# Editing an antibody against a Campylobacter beta-lactamase

The target is a beta-lactamase from an unclassified Campylobacter, possibly a single domain of it: MRILLACVFMFIQIFADQSDITQEMSALEQGCKNSVAKDCYRLGIIFEMQKNQAKAAEYYNLGCELGNMSACHDFAIISLEIPDANKSKIGD

The starting antibody Fv, numbered sequentially along each chain, is: VH: EVQLLESGPELVRLGASVKVSCKASGYTFTSFFMYWVKQSHGKSLEWIGYIFPRRGGTSYNQKFKGKATLTVDKSSSTAFMHLNSLTSEDSAVYYCARGLFYGRVPTEDMYWGQGTSVTVSS VL: DIVMTQAAPSVPVTPGESVSISCRSSKSLEDLFGNQELYWFLQRPGQSPQLLIYRASNRASGVPDRFSGSGSGTAFTLRISKVEAEDVGVYYCMQDEEVPLTFGGGTKLDVK

Modelled complex:
């Protein structure tokens, strides 16, 4: 727990400010729209780190449909944890 | 104690269908991917696809799309593979296998069924 | 599809010798976390496949330490030190980075 949180903070601090993260997310969203499966998966990771489980699940599912196996595994697990109200939005 | 028990050998006619079962025990069936793998005589292994039993989500090797259908019965902890429109090229041993991972975390091992021989007669 | 190539279809070996089995992929198998999504299986005669190595270098439960895996990117090696008679069978590499999962053609270890 504490080690994972420290790594997340160090990652954010390495990127220095919010505009860098926003630019990365915009580039990943474009890559994901262009069927780059790893970009969908990375975007899912970012949303999960921001505690947006619904968006994380959405992008994990897109990465999985595009053939990234790590995204398939993470989609499967996160879909176990999402409350019933959010499950209708994921499609699985 | 994890076990995957597949259904017995099948001898089927050209153009028929077959349904192979894979009964799982010794673990939480709904939390692991179930893979299906084909091995033609004297040849390498081919991945058919997976099913995630919690919600029935599937992924298929494009080569088997339209040929194989993967389903589960959660109440009996049983996975199924249905093969349609059988040809001689479908004659093979078919394995079910429980994936190694719970999410991103590897578990102790990957577990395989004993294999189901399917022979398509001309 | 990622093509997995095992250049040697068979390797003869005498018990007590060491052997290396090579596997190459047509695309990098490195995931976002630096894991090499490369797996080794042994299929003994008349048996189901058995996992030996996951993520290029980690032994599965119960696998003797004479089995070791190495490599990264597109080139991988399974090493078996002090081969024993029960090591006979066909060794397959497999990638789990992208769908469809694909296997190498296999390398038969012919233990004399």
């Amino acid at each position: 727990m504490r080690i994972l949180l420290a790594c997340v903070f160090m990652f954010i601090q390495i990127f220095a400010d919010q505009s860098d993260i926003t630019q990365e997310m915009s580039a990943l969203e474009q890559g994901c729209k262009n069927s780059v499966a790893k970009d969908c998966y990375r975007l899912g990771i970012i949303f999960e780190m921001q505690k947006n489980q619904a968006k994380a699940a959405e992008y994990y599912n897109l990465g999985c449909e595009l053939g990234n196996m790590s995204a398939c595994h993470d989609f499967a697990i996160i879909s176990l944890e999402i409350p019933d109200a959010n499950k209708s939005k994921i499609g699985d | 104690e994890v076990q995957l028990l597949e259904s017995g050998p099948e001898l089927v006619r050209l153009g028929a269908s077959v349904k192979v079962s894979c009964k799982a025990s010794g673990y939480t069936f709904t939390s692991f991917f179930m893979y299906w793998v084909k091995q033609s005589h004297g040849k390498s292994l081919e991945w058919i696809g997976y099913i995630f039993p919690r919600r029935g989500g599937t992924s298929y090797n494009q080569k088997f799309k339209g040929k194989a259908t993967l389903t589960v019965d959660k109440s009996s902890s049983t996975a199924f593979m249905h093969l349609n429109s059988l040809t001689s090229e479908d004659s093979a041993v078919y394995y079910c296998a429980r994936g190694l991972f719970y999410g991103r975390v590897p578990t102790e091992d990957m577990y395989w069924g004993q294999g189901t021989s399917v022979t398509v007669s001309s | 599809d990622i093509v997995m190539t095992q250049a040697a279809p068979s390797v003869p070996v005498t018990p007590g010798e060491s052997v290396s089995i090579s596997c190459r992929s047509s695309k990098s198998l490195e995931d976002l976390f630096g894991n090499q999504e490369l797996y080794w299986f042994l299929q003994r005669p008349g048996q189901s496949p058995q996992l030996l190595i996951y993520r290029a270098s980690n032994r599965a439960s119960g696998v003797p330490d004479r089995f070791s895996g190495s490599g990264s990117g597109t080139a991988f090696t399974l090493r078996i030190s002090k081969v024993e008679a029960e090591d006979v069978g066909v060794y397959y590499c497999m990638q789990d980075e992208e769908v469809p999962l694909t296997f190498g053609g296999g390398t038969k270890l012919d233990v004399k």

Every structure and outcome here comes from computer prediction, not from measurement.

## Design 1

What do heavy-chain Arg55Lys and light-chain Leu101Tyr do to the starting design?

Prediction: The design ranks far lower, and the start remains the working design. Arg55 hydrogen-bonds to the backbone of target Ser79 and lies against Lys87 and Asp92, while Leu101 rests on target Met69. Lysine keeps the positive charge, but tyrosine adds bulk that may not fit. With no reliable pose for the variant, the cause stays open.

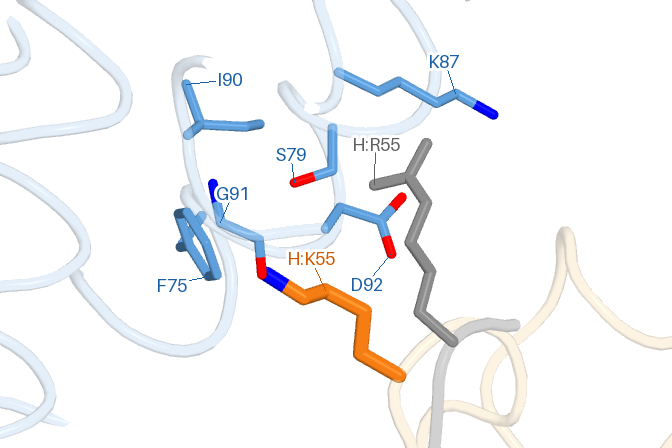
Heavy-chain Arg55Lys near target Ser79, Lys87 and Asp92, with the old side chain gray, the new one orange and target residues blue. These views use one predicted model apiece and draw its polar contacts as dashes; a bond that most other predictions lack is treated as absent in the text.

## Design 2

How does the antibody fare with heavy-chain Phe33Asn and light-chain Glu30Tyr?

Prediction: Computed binding drops steeply, and the complex cannot be modelled with confidence. Phe33 covers target Met69, Cys72, His73 and Ala76, a largely nonpolar patch that a small, polar asparagine probably covers poorly. Glu30 makes a backbone hydrogen bond to target Lys38, which tyrosine could in principle keep.

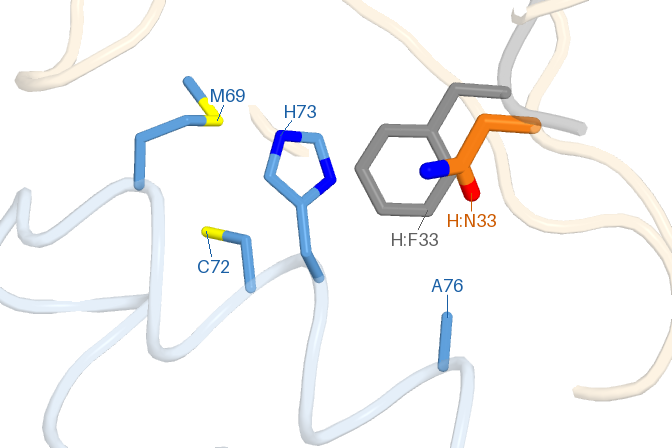
Heavy-chain Phe33Asn with target Met69, Cys72, His73 and Ala76.

## Design 3

What follows from light-chain Asp31Val and Leu32Phe, both in CDR-L1?

Prediction: This pair ranks far below the working design. Asp31 only grazes target Lys38 and Ser70, whereas Leu32 nestles against target Lys38, Tyr41 and Arg42. Removing a negative charge near basic residues could hurt, as could the larger ring, but the variant's placement is too uncertain to tell.

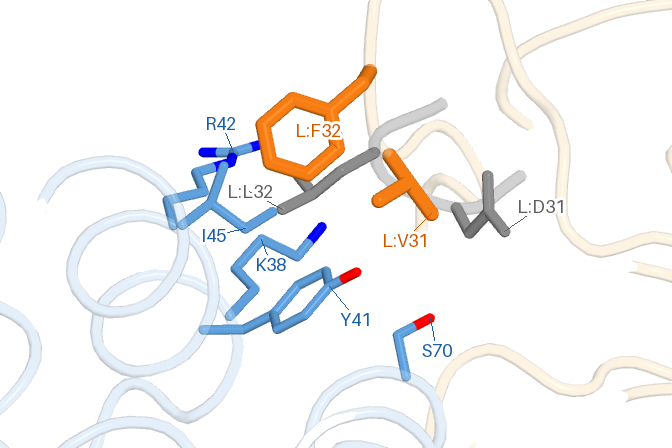
Light-chain Asp31Val and Leu32Phe with target Lys38, Tyr41, Arg42, Ile45 and Ser70.

## Design 4

What happens with heavy-chain Phe52Ile and Phe101Leu?

Prediction: Computed binding goes down sharply, and no dependable pose emerges. Phe52 in CDR-H2 lies on target Ala76, and Phe101 in CDR-H3 on target His73. Both replacements are hydrophobic, so the flat shape or reach of a ring may matter at one or both positions.

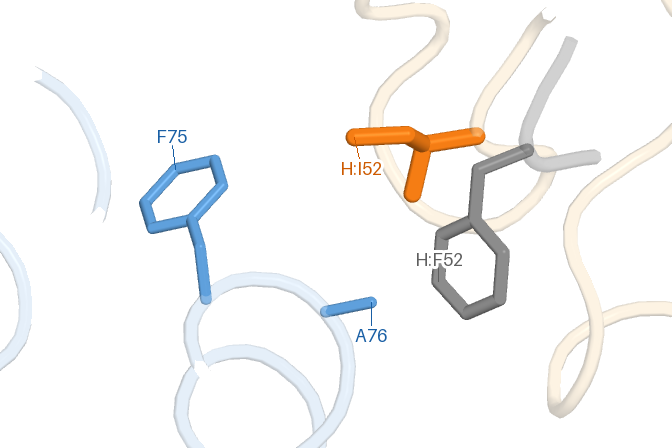
Heavy-chain Phe52Ile with target Phe75 and Ala76.

## Design 5

And if heavy-chain Phe101Leu comes with light-chain Glu98Lys?

Prediction: The design ranks far lower, with no trustworthy pose. The ring that meets target His73 is gone, and the charge reverses at a CDR-L3 position that only brushes target Gly67 and Met69. Phe101Leu is shared with Design 4, which casts suspicion on it without isolating it.

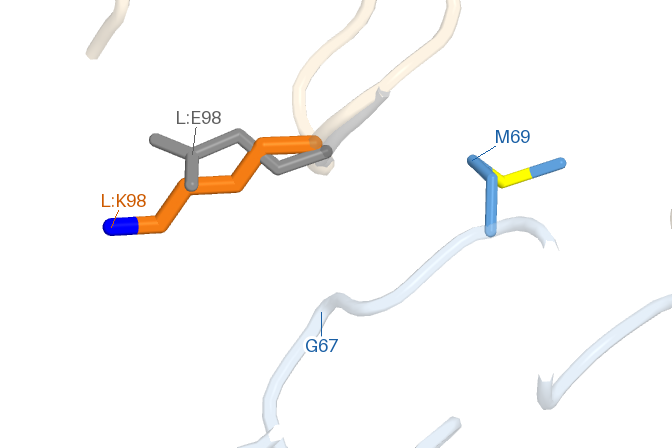
Light-chain Glu98Lys, laid onto the earlier design's pose, with target Gly67 and Met69.

## Design 6

Where do heavy-chain Tyr102Phe and light-chain Leu32Phe leave the ranking?

Prediction: The design ranks lower, so the start is kept. Tyr102 leans on target Ile77, but phenylalanine, lacking only the hydroxyl, finds no lasting contact. At light-chain position 32, the ring keeps target Tyr41 and Arg42 and exchanges Lys38 for Ile45. Heavy-chain Arg55 also leaves target Asp92. The new contact apparently does not repay the losses.

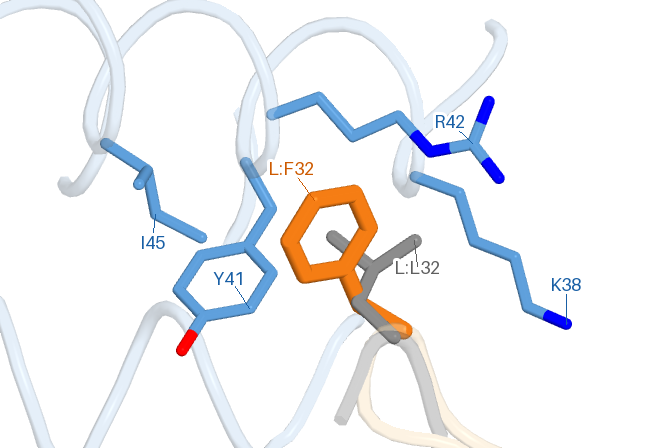
Light-chain Leu32Phe with target Lys38, Tyr41, Arg42 and Ile45.

## Design 7

What is the effect of heavy-chain Gly99Asp and light-chain Val99Met?

Prediction: Computed binding goes up, and this becomes the working design. Glycine has no stable contact, whereas aspartate hydrogen-bonds to target His73. Methionine keeps valine's contacts with target Gly67 and Met69, including the backbone hydrogen bond to Gly67, and extends to Cys64 and Cys72. Its long, flexible side chain plausibly suits this sulfur-rich patch.

Elsewhere, heavy-chain Tyr35 settles against target Met69, and heavy-chain Arg55 lets go of target Asp92. Either edit, or both, could account for the gain.

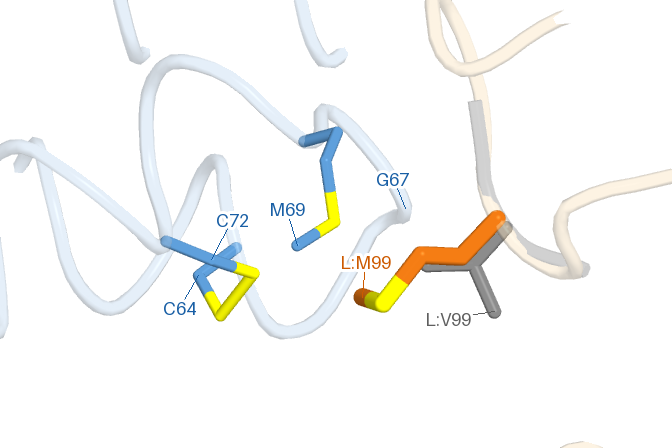
Light-chain Val99Met with target Cys64, Gly67, Met69 and Cys72.

## Design 8

How does the working design respond to heavy-chain Phe52His and Arg104Phe?

Prediction: It ranks far lower, and the variant has no convincing pose. In the working design, Arg104 forms salt bridges with target Glu48 and Asp74 and hydrogen-bonds to Tyr41, none of which a phenylalanine side chain can do. Phe52 lies against target Ala76 and Leu80, a nonpolar surface that probably suits histidine less well.

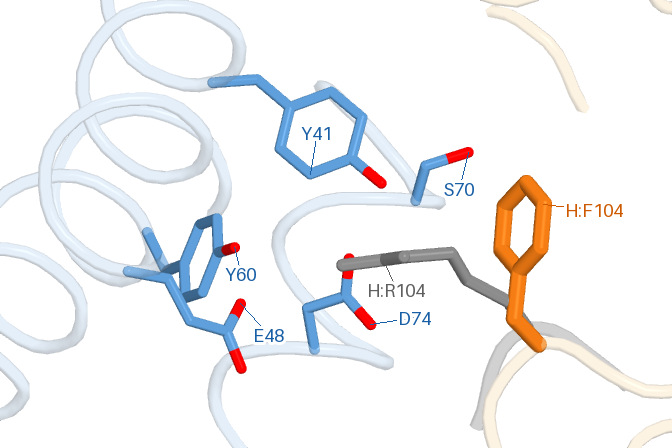
Heavy-chain Arg104Phe, laid onto the earlier design's pose, with target Tyr41, Glu48, Tyr60 and Asp74.

## Design 9

What comes of heavy-chain Tyr50Ala with light-chain Leu101Glu?

Prediction: Computed binding falls a long way, leaving the pose uncertain. Both original residues press on target Met69, and Tyr50 also meets Cys72. Alanine likely leaves a gap, while glutamate brings a charge to a greasy surface.

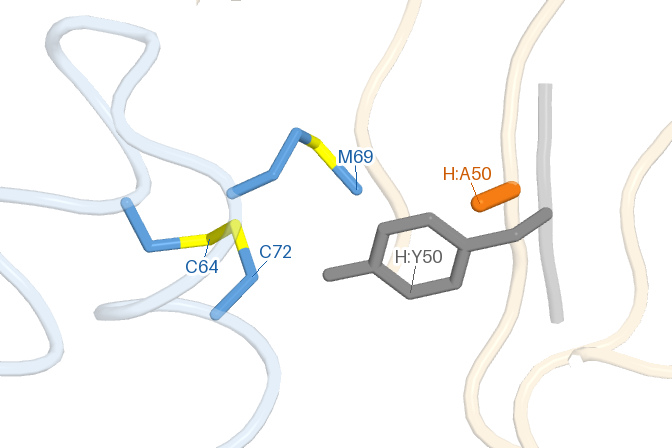
Heavy-chain Tyr50Ala with target Cys64, Met69 and Cys72.

## Design 10

What does heavy-chain Phe52Ile do alongside light-chain Glu30Trp?

Prediction: The pair ranks lower, and Design 7 stays in place. Isoleucine loses the hold that phenylalanine has on target Ala76 and Leu80. Tryptophan preserves the backbone hydrogen bond to target Lys38, although it removes a negative charge. The contacts point toward position 52 as the likelier cause.

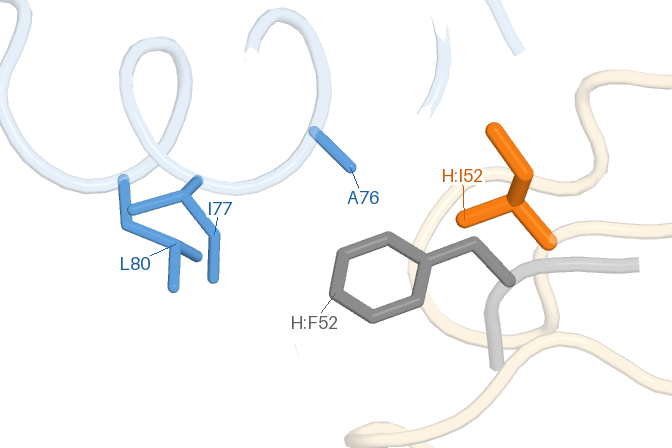
Heavy-chain Phe52Ile with target Ala76, Ile77 and Leu80.

## Design 11

How do heavy-chain Ser31Ile and Gly57Leu change things?

Prediction: The design ranks higher, and both edits carry forward. Neither original residue touches the target consistently. Now Ile31 in CDR-H1 reaches target Leu80, and Leu57 in CDR-H2 lies against target Phe75 and Ala76. Covering more of this hydrophobic helix seems to outweigh two losses in the heavy chain: Phe101's contact with target His73 and Arg104's salt bridge with target Glu48.

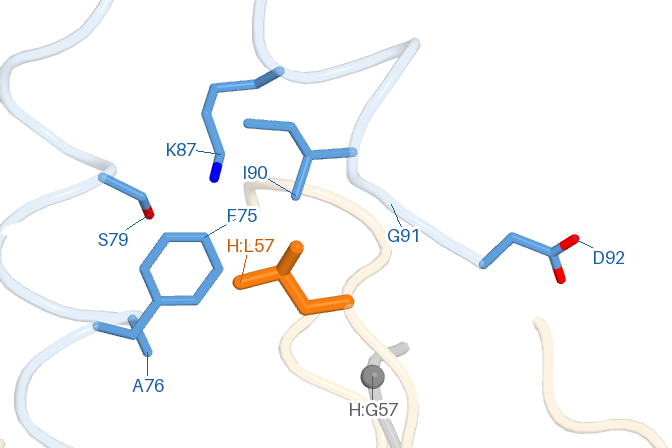
Heavy-chain Gly57Leu with target Phe75, Ala76 and Ser79.

## Design 12

What results when heavy-chain Phe52Ile is paired with heavy-chain Arg55Tyr?

Prediction: Computed binding goes down by a wide margin. Ile52 keeps target Ala76 but not Leu80. Tyr55 still touches target Ser79, without arginine's backbone hydrogen bond or its contact with Lys87.

Other heavy-chain contacts shift too: Ile31 leaves target Leu80, Phe33 leaves Met69 and Leu57 leaves Ala76, although Phe101 regains His73. These CDR-H2 edits appear to loosen the surrounding fit.

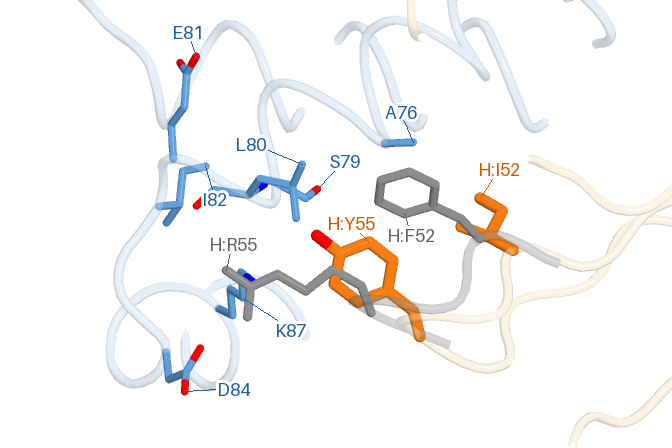
Heavy-chain Arg55Tyr and Phe52Ile with target Ala76, Ser79, Leu80 and Lys87.

## Design 13

Where does the design land with heavy-chain Phe33Gln and light-chain Asp96Glu?

Prediction: It ranks far below the working design. Glutamine only skims target Met69, Cys72, His73 and Ala76, which phenylalanine covers closely. At light-chain position 96, the longer glutamate turns a faint touch on target Met69 into firm contact. Losing the ring probably costs more than that adds.

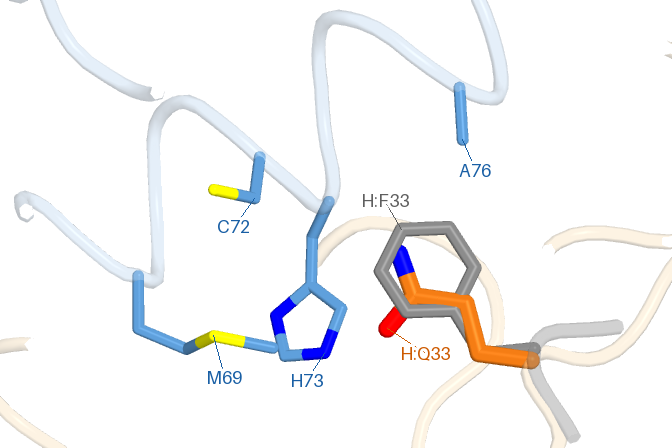
Heavy-chain Phe33Gln with target Met69, Cys72, His73 and Ala76.

## Design 14

What happens with heavy-chain Arg55Lys and light-chain Asp96Met?

Prediction: Computed binding goes up, making this the working design. Lysine keeps the hydrogen bond to the backbone of target Ser79 and rests on Leu80 instead of the like-charged Lys87. Met96 makes close contact with target Met69, which aspartate hardly reaches, and a nonpolar side chain plausibly suits that neighbor.

In the heavy chain, Asp99 and Phe101 now pack against target His73 and Arg104 recovers its salt bridge with Glu48, while Ile31 loses Leu80. Arg55Lys also appears in Design 1, so its partner edit or the surrounding sequence evidently matters.

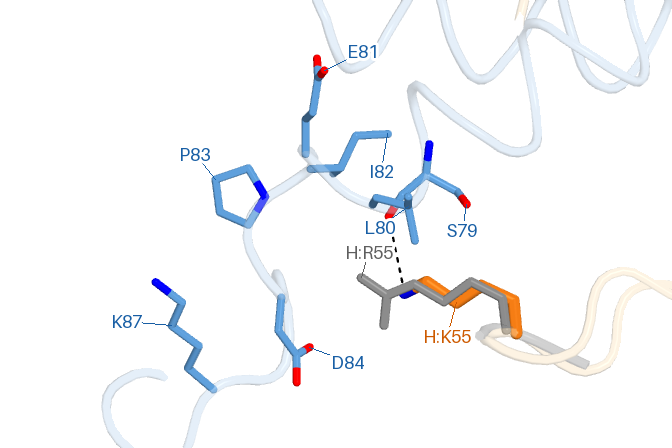
Heavy-chain Arg55Lys with target Ser79, Leu80 and Lys87.

## Design 15

How do heavy-chain Phe33Glu and Lys55Arg compare with the working design?

Prediction: They rank far lower, with no credible pose. Glutamate puts a charge where the ring covers target Met69, Cys72, His73 and Ala76. Arginine replaces the lysine beside target Ser79 and Leu80, but earlier working designs accommodate it, so Phe33Glu is the stronger suspect.

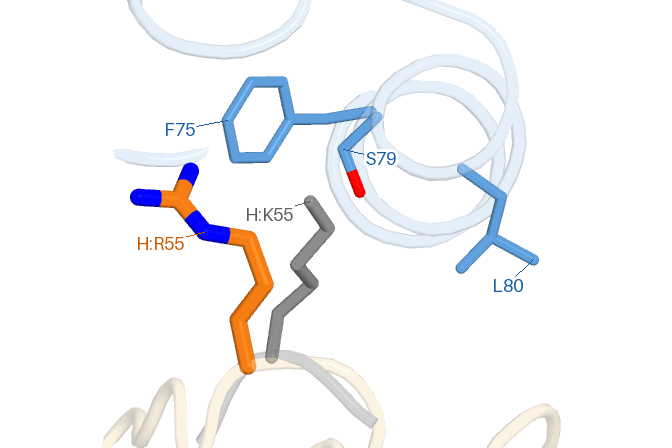
Heavy-chain Lys55Arg, laid onto the earlier design's pose, with target Phe75, Ser79 and Leu80.

## Design 16

What do heavy-chain Phe33Leu and light-chain Met96Tyr bring?

Prediction: A large drop in computed binding follows, and neither edit is kept. Leucine holds target His73 but gives up Met69, Cys72 and Ala76, and heavy-chain Leu57 also loses Ala76. Tyr96 keeps target Met69 and adds packing and a hydrogen bond with His73. Hydrophobicity alone seems insufficient at heavy-chain position 33.

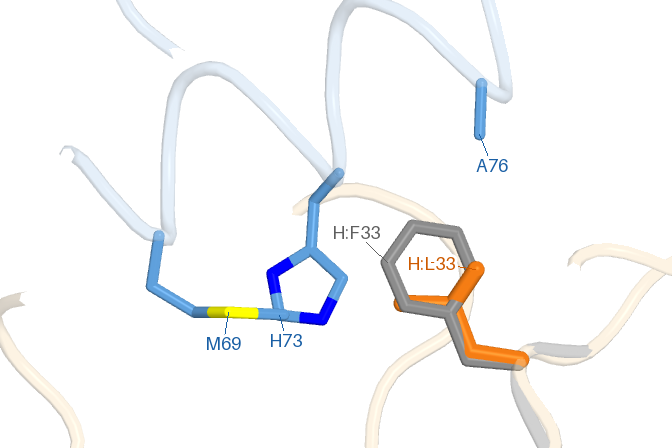
Heavy-chain Phe33Leu, with the old binder laid onto the new pose, beside target Met69, His73 and Ala76.

## What the predictions favor

Design 14 is the best overall, ranking far higher than the start, with a confidently predicted interface. It carries heavy-chain Ser31Ile, Arg55Lys, Gly57Leu and Gly99Asp, plus light-chain Asp96Met and Val99Met.

Its sequence is: VH: EVQLLESGPELVRLGASVKVSCKASGYTFTIFFMYWVKQSHGKSLEWIGYIFPRKGLTSYNQKFKGKATLTVDKSSSTAFMHLNSLTSEDSAVYYCARDLFYGRVPTEDMYWGQGTSVTVSS VL: DIVMTQAAPSVPVTPGESVSISCRSSKSLEDLFGNQELYWFLQRPGQSPQLLIYRASNRASGVPDRFSGSGSGTAFTLRISKVEAEDVGVYYCMQMEEMPLTFGGGTKLDVK

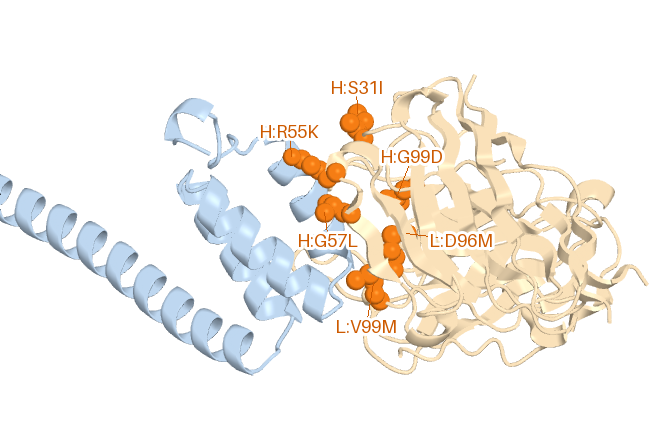
The whole final complex, with the target pale blue, the binder pale orange and side chains that differ from the start as orange spheres.

Because every edit comes in a pair, preferences at single positions are inferences. The predictions favor close, nonpolar cover over target Met69, Cys72 and Ala76. Heavy-chain Phe33 is central, helped by heavy-chain Tyr35 and Tyr50 and light-chain Met96, Met99 and Leu101. Along the same helix, heavy-chain Phe52, Leu57 and Tyr102 supply rings or hydrophobic bulk for target Phe75, Ala76, Ile77 and Leu80.

Polar side chains are favored where they have specific partners. In the heavy chain, these are Asp99 for target His73, Arg104 for target Glu48, Asp74 and Tyr60, and a long hydrogen-bond donor such as Lys55 for the Ser79 backbone. In the light chain, Glu97 pairs with target Lys38, while Leu32 and Phe33 cover the surface around target Tyr41.

The predictions argue against replacing the rings at heavy-chain positions 33, 52 and 101, even with leucine or isoleucine, and against removing heavy-chain Arg104's charge or placing a charge at light-chain position 101. They favor keeping these anchors while extending small or loosely engaged side chains toward nearby target surface of matching chemistry.